The surface this binder covers, on a bacterial Zona occludens toxin N-terminal domain-containing protein, is a largely hydrophobic patch where a helix lies beside several strands, bordered by loops and basic side chains. The binder is an 86-residue miniprotein with two helices joined by a long loop. Every structure and outcome here is a model's prediction, untested by experiment.

Target sequence: MPGLIVGAYGYQRSGKTLIAFLLAEKYYKLGIPVYTNMLVDGYIHIEKLDDIPVNNTPKVLLLDEVQYFLDSRTWNDNQESSIFFNSIGKMNVLLLLTTIHPEMVEKRLRQQHNYVILVKSDPNFIYYRIKDNVRGTYKDFTLKKGPELFCRVRYDTNQVPSYVRCNRKKFNEKVSQCNIQRKHKRLSERSVL

Starting binder: VDEEEDLDELLLLRRFRRRLLQLLLDDDDFDDFDYFFKGDDDDDSGREFGKAIQEFFREIAREFFGRFIEELDEERKERDDEDDRR

The predicted pose of the binder on its target:
Amino acid sequence: MPGLIVGAYGYQRSGKTLIAFLLAEKYYKLGIPVYTNMLVDGYIHIEKLDDIPVNNTPKVLLLDEVQYFLDSRTWNDNQESSIFFNSIGKMNVLLLLTTIHPEMVEKRLRQQHNYVILVKSDPNFIYYRIKDNVRGTYKDFTLKKGPELFCRVRYDTNQVPSYVRCNRKKFNEKVSQCNIQRKHKRLSERSVL
Amino acid sequence: VDEEEDLDELLLLRRFRRRLLQLLLDDDDFDDFDYFFKGDDDDDSGREFGKAIQEFFREIAREFFGRFIEELDEERKERDDEDDRR
Repeated sequence: MPGLIVGAYGYQRSGKTLIAFLLAEKYYKLGIPVYTNMLVDGYIHIEKLDDIPVNNTPKVLLLDEVQYFLDSRTWNDNQESSIFFNSIGKMNVLLLLTTIHPEMVEKRLRQQHNYVILVKSDPNFIYYRIKDNVRGTYKDFTLKKGPELFCRVRYDTNQVPSYVRCNRKKFNEKVSQCNIQRKHKRLSERSVL
Repeated sequence: VDEEEDLDELLLLRRFRRRLLQLLLDDDDFDDFDYFFKGDDDDDSGREFGKAIQEFFREIAREFFGRFIEELDEERKERDDEDDRR
């Protein structure tokens, strides 16, 4: 089953990280684990995709500035990209990502977005367009900038997010172990009944 | 051991279902976005943004949790059907 992918696209300091964080924060407050390459208290920091549990439990993956490690010009190791794209649905992951240039992000990931959020700003306003790629519709929103707008975010707006890697061998081992665990659980449930 | 694991998954599924129902029924959950409204009640852009984000969050949650609950029900049904054929 494929996961759900939401991409926020915009220039530096445009407000793309804000909307991605606000979405992640809603799920975090519901008790869903959030894995991220950002430093946010209570979120689980990762530098490797293989650190994310491979199971059916819902989880959020918040990846800021993915163009630095999912750039189509430098993402030429089919092992890492194949693991990432093939795994999202099997891991029940809500993927929230941000990037400055969608064309710099690997093509397969771009084509799998369920929602795209286009983000622009000027000194006074942040403009959002949320596109539903399944229905082909969109909604527009505008947020007035104020001096207190970013006072309550739990991320540093000047932070450089971590580069994220994937060890294919270790990830394949986790997937294989998860599949063995599922088969063993099925047999054990029969003996209990 | 296996009984504890199955119970944990059942409790997790029930908790997620309860939270999904709370999410879909709660019309007034703006406390996470109160900082968009700080200062002046006449600032409609902050209130409208908060409503839009909450609606979008609910839309994603219905899609995401709905799939999760359906997958767990399908896996349980597949196990039962497979075992019944034996």

The starting design is the first reference, and each round modifies the current one. Numbered positions belong to the binder, while names such as L22 denote target residues unless labelled otherwise.

Round 1 substitutes V to M at position 1, Y to W at 35 and D to G at 40. The predicted interaction keeps about the strength of the reference, which stays. In the loop, tryptophan rests against R152 as tyrosine does and adds a backbone hydrogen bond, but hydrogen bonds to Y27, N56 and N92 disappear elsewhere. Positions 1 and 40 make no steady contact.

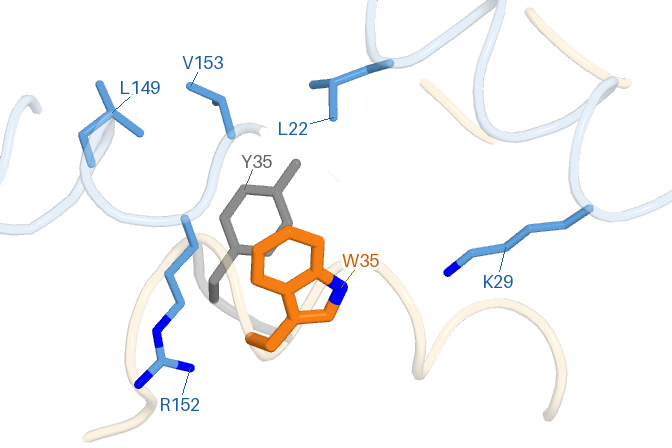
Y to W at position 35 near target K29 and R152, with the old side chain gray, the new one orange and target residues blue. Each close-up shows one of several predicted models, with close polar atoms joined by dashes; the description keeps to bonds found in a majority of the models.

In round 2, the binder is altered by E to R at position 3, Y to W at 35, I to V at 60 and R to L at 79. Its modelled grip is essentially unchanged, so nothing is kept. In the second helix, valine retains L4, L94 and Y115 but loses L23 and Y27. Removing arginine 79 gives up packing while ending its closeness to the positive K185 and R186, effects that may cancel.

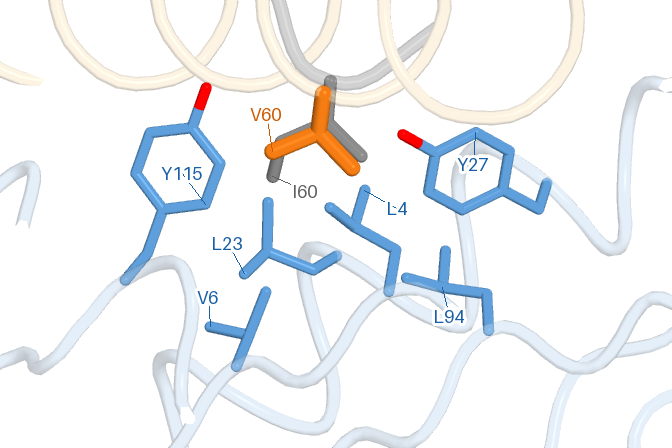
I to V at position 60 among target L4, L23, Y27, L94 and Y115.

With round 3's F to L at position 16, G to F at 39 and G to N at 46, affinity will probably increase, and this becomes the reference. Both glycines give way to side chains that reach the target: phenylalanine meets G146, L149 and R152, while asparagine lies against L143 and K144 and hydrogen-bonds to the K144 backbone. Leucine 16, in the first helix, adds I32 to its P58 contact. Filling empty space plausibly helps, though no substitution is isolated.

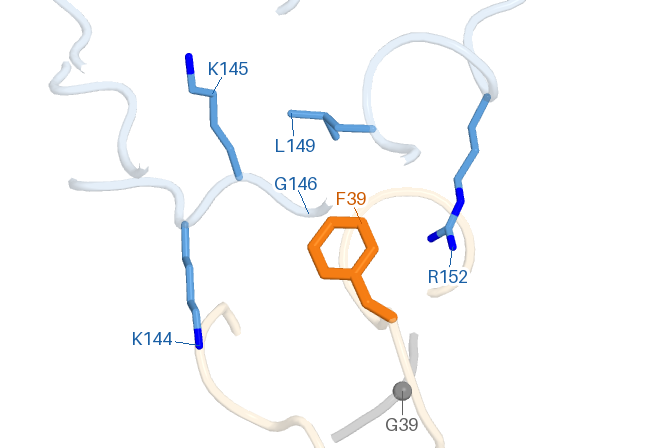
G to F at position 39 beside target G146, L149 and R152.

In round 4's variant, D to L at position 27 with Y to W at 35, predicted recognition of the target is better, and both carry forward. Leucine only grazes L30. Tryptophan trades tyrosine's hydrogen bond with R152 for packing on E25 and K29, whose long side chains can support a broad ring. The same substitution brings no gain in rounds 1 and 2, so its value may depend on its surroundings.

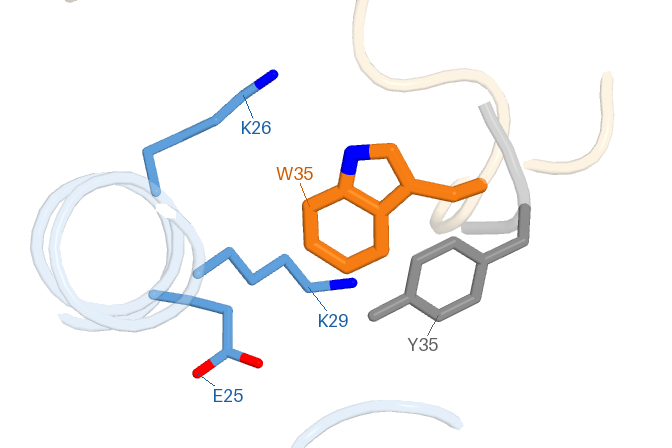
Y to W at position 35 near target E25, K26 and K29, with the old binder laid onto the new pose.

Introduced in round 5, L to E at position 12, F to V at 68 and E to Q at 75 improve computed binding, giving a new reference. Valine holds P58 and N92 with less bulk than phenylalanine. Glutamine hydrogen-bonds to N56 and leans on R182, where the reference's glutamate has no steady partner. Position 12 stays clear of the target, so the second-helix changes seem likelier contributors.

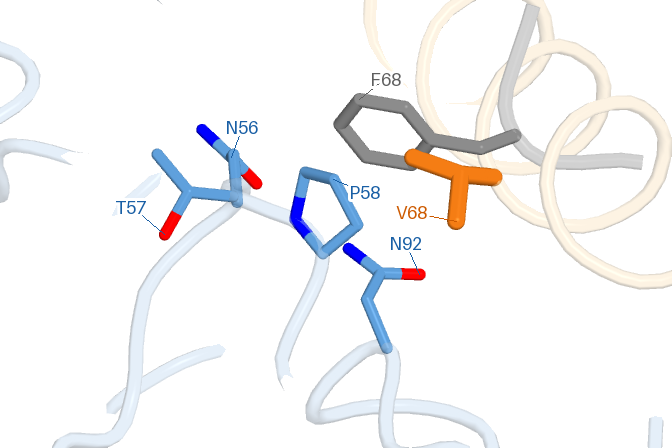
F to V at position 68 beside target P58 and N92.

Round 6 brings L to M at position 20, D to K at 32 and F to I at 37. The modelled interaction holds roughly its strength, and the reference stands. Methionine preserves the P58 contact, but lysine forfeits the salt bridge to K29 and isoleucine leaves L143. New packing elsewhere, including binder F39 on L143, may compensate.

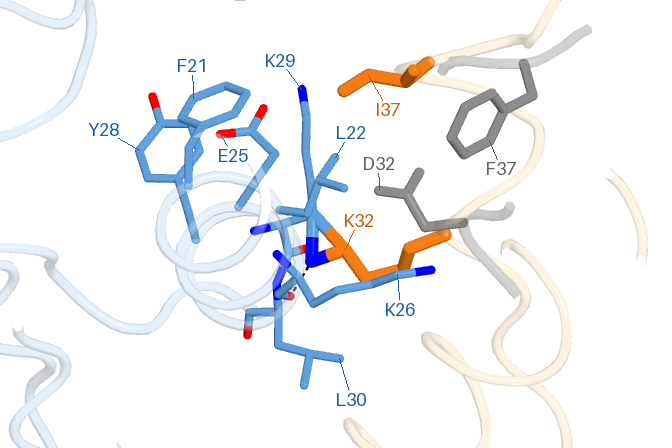
D to K at position 32 and F to I at 37 near target L22, K26 and K29.

Round 7 alters the binder by L to I at position 23, A to S at 52, E to Q at 59 and I to V at 60. Its predicted grip tightens, and all four enter the reference. Glutamate 59 pairs with R135 but sits near the negative D132. Glutamine gives up that salt bridge and hydrogen-bonds to D132 while keeping Y115, plausibly relieving repulsion. Valine 60 adds V6, and positions 23 and 52 keep L30 and F141 respectively.

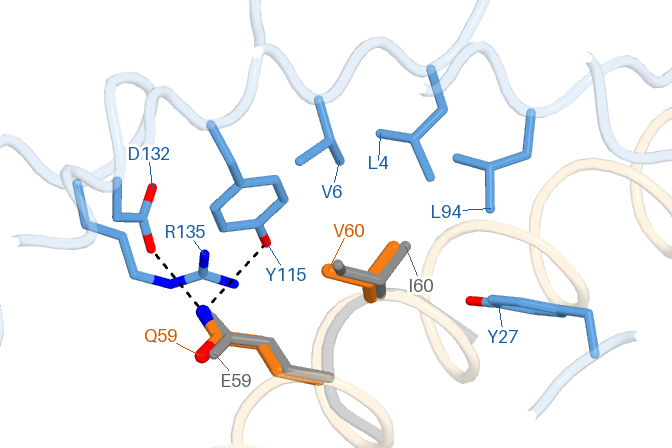
I to V at position 60 and E to Q at 59 near target V6, L94, Y115, D132 and R135.

Given D to E at position 8 and E to F at 9 in round 8, affinity will probably stay put, and neither is adopted. Position 8 remains out of contact. Phenylalanine reaches R182, but this peripheral packing apparently adds little.

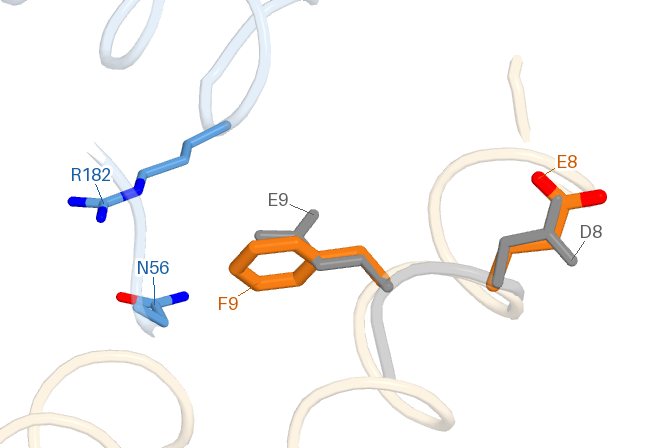
D to E at position 8 and E to F at 9, with target N56 and R182.

In round 9's variant, with D to E at position 28, K to D at 38 and F to Y at 57, computed recognition is poorer, and the reference remains. Aspartate nearly loses lysine's packing on R152, despite its complementary charge. Tyrosine keeps K26 and Y27 and adds L23, but its hydroxyl shows no hydrogen bond to the target, a possible cost in greasy surroundings.

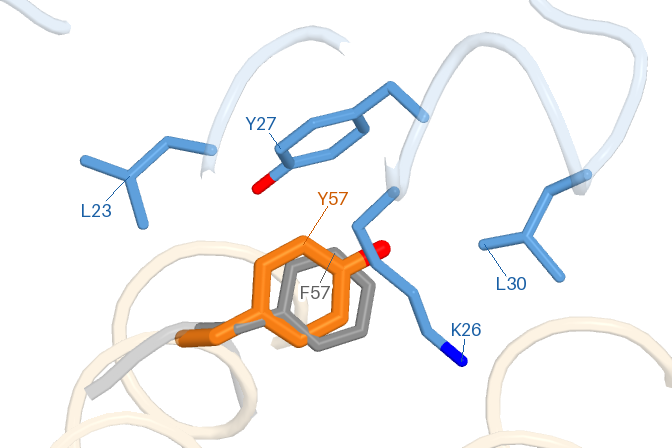
F to Y at position 57 beside target L23, K26 and Y27.

Introduced in round 10, L to Q at position 13, E to F at 63 and L to Q at 72 impair predicted binding and are dropped. Both leucines rest on N56, which the glutamines largely abandon. Phenylalanine keeps L4 but cannot make glutamate's hydrogen bond to Y115. Any of these losses could matter.

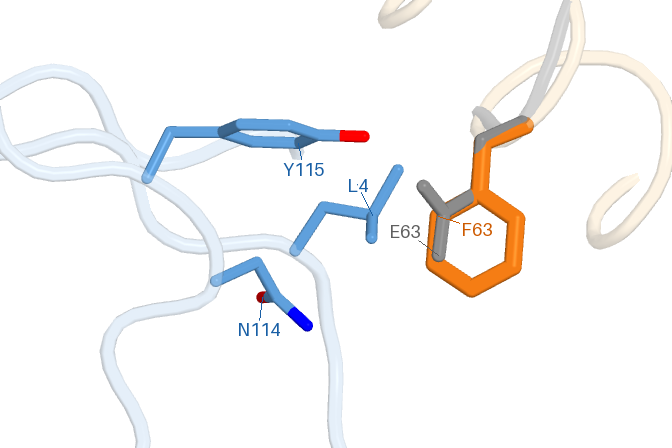
E to F at position 63 near target L4 and Y115.

Round 11 combines F to Y at position 33, V to L at 60, V to L at 68 and Q to L at 75. The modelled interaction loses strength against the reference, which is retained. Tyrosine leaves L22 and K26, and leucine 75 loses the hydrogen bond to N56. The leucines at 60 and 68 keep their partners, with 60 adding L4, so the vacated sites are the more obvious suspects.

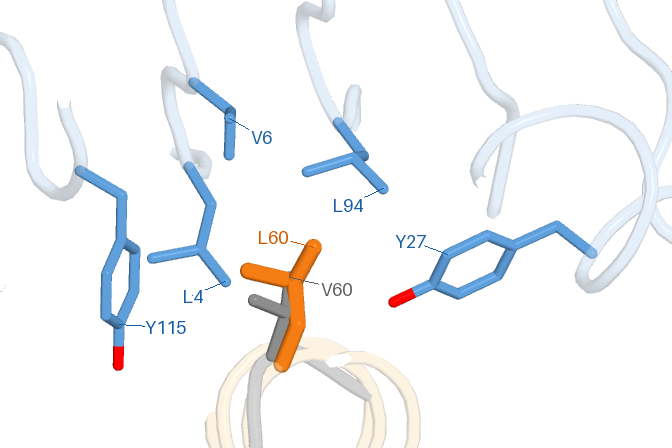
V to L at position 60 among target L4, V6, L94 and Y115.

Round 12 alters the binder by V to M at position 1, E to F at 9 and F to Y at 57. Its computed grip loosens, so the reference holds. Methionine touches nothing steadily, and phenylalanine merely brushes N56. Both appear in earlier neutral rounds, which points toward tyrosine, although it keeps K26 and Y27.

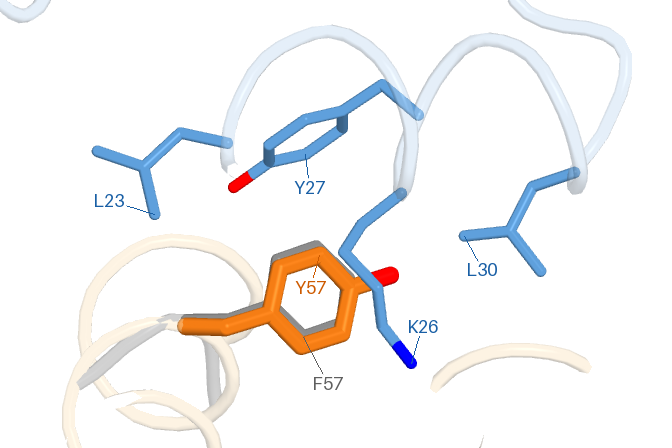
F to Y at position 57 with target K26, Y27 and L30.

With just K to D at position 38 and F to Y at 57 in round 13, affinity will probably decrease, and the pair is set aside. Position 38 loses R152 entirely, and binder F37 slips off L149. Tyrosine's partners are unchanged, so contacts alone do not explain any cost it carries.

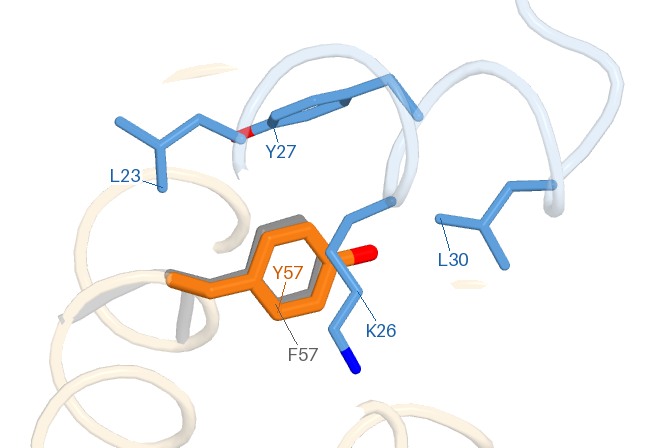
F to Y at position 57 next to target L23, K26 and Y27.

In round 14's variant, E to F at position 9, K to D at 38 and F to Y at 57, predicted recognition is poorer, leaving the reference in place. Positions 9 and 38 lack steady contacts, while tyrosine adds L23 and binder F56 loses V6. Tyrosine 57 is common to four weaker variants, making it the likely liability, though it is never tested alone.

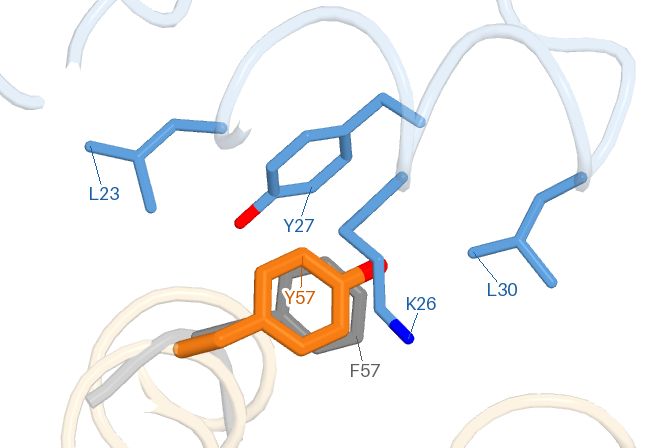
F to Y at position 57 amid target L23, K26, Y27 and L30.

Introduced in round 15, L to F at position 20, F to L at 56 and F to V at 64 severely impair modelled binding and are discarded. Position 20 still meets P58, but leucine 56 loses V6 and I117, and valine 64 keeps only L4, surrendering Y27, P58, N92, V93 and L94. The smaller side chains probably leave the hydrophobic center underfilled.

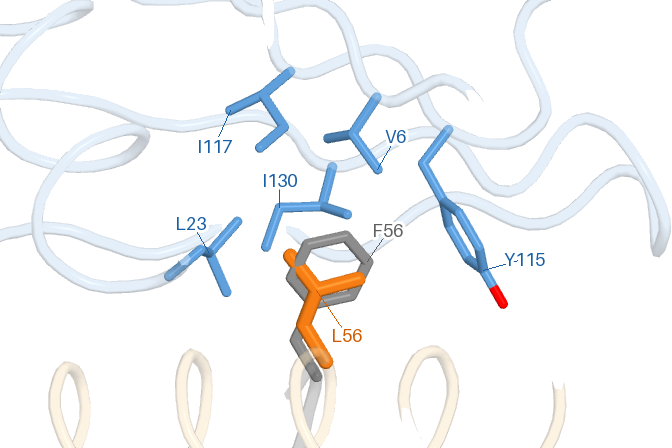
F to L at position 56 among target V6, L23, Y115, I117 and I130.

Round 16 pairs L to F at position 20 with F to W at 64. The predicted interaction loses a great deal of strength, and the reference stays. Tryptophan keeps phenylalanine's partners, adding K59, V60 and a hydrogen bond to N92, yet binder L13 and L16 leave N56. Extra bulk may displace the first helix. Phenylalanine 20 occurs in both steep declines, however, and could itself be responsible.

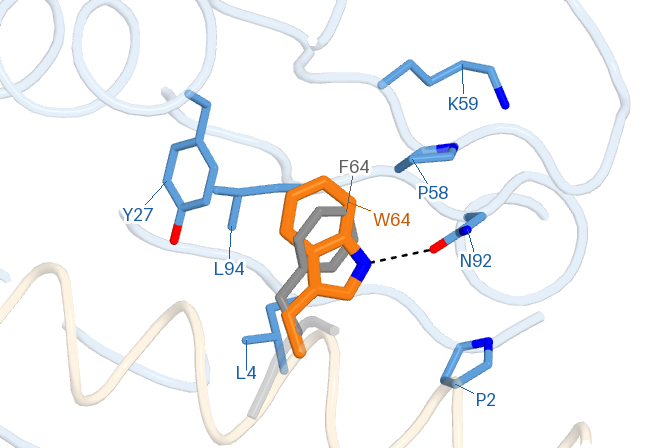
F to W at position 64 near target Y27, P58, K59, N92 and L94.

The best design is therefore that of round 7, which also carries the substitutions of rounds 3, 4 and 5. It is predicted to bind far better than the start, with a confidently modelled interface.

Final binder: VDEEEDLDELLELRRLRRRLLQILLDLDDFDDFDWFFKFDDDDDSNREFGKSIQEFFRQVAREFFGRVIEELDEQRKERDDEDDRR

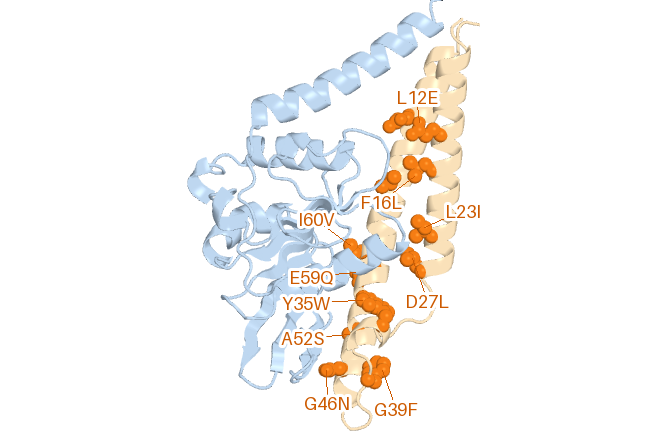
The final complex, with the target pale blue, the binder pale orange and side chains that differ from the start as orange spheres.

Against this target, the predictions favor a closely fitted hydrophobic core on the second helix: phenylalanine at 56 against V6, L23 and I117, at 57 against K26 and Y27, and at 64 between L4, P58 and L94, with compact valines at 60 and 68. In the loop, they favor aromatic rings at 33, 35 and 36 along the target's helix. Around the rim, the preferred designs have hydrogen-bonding side chains at 46, 59, 63 and 75, and leucines at 13 and 72 against N56. They argue against tyrosine at 57 and, less separably, against aspartate at 38, phenylalanine at 20, shrinking 56 or resizing 64. Added contacts do not by themselves mean better predicted binding.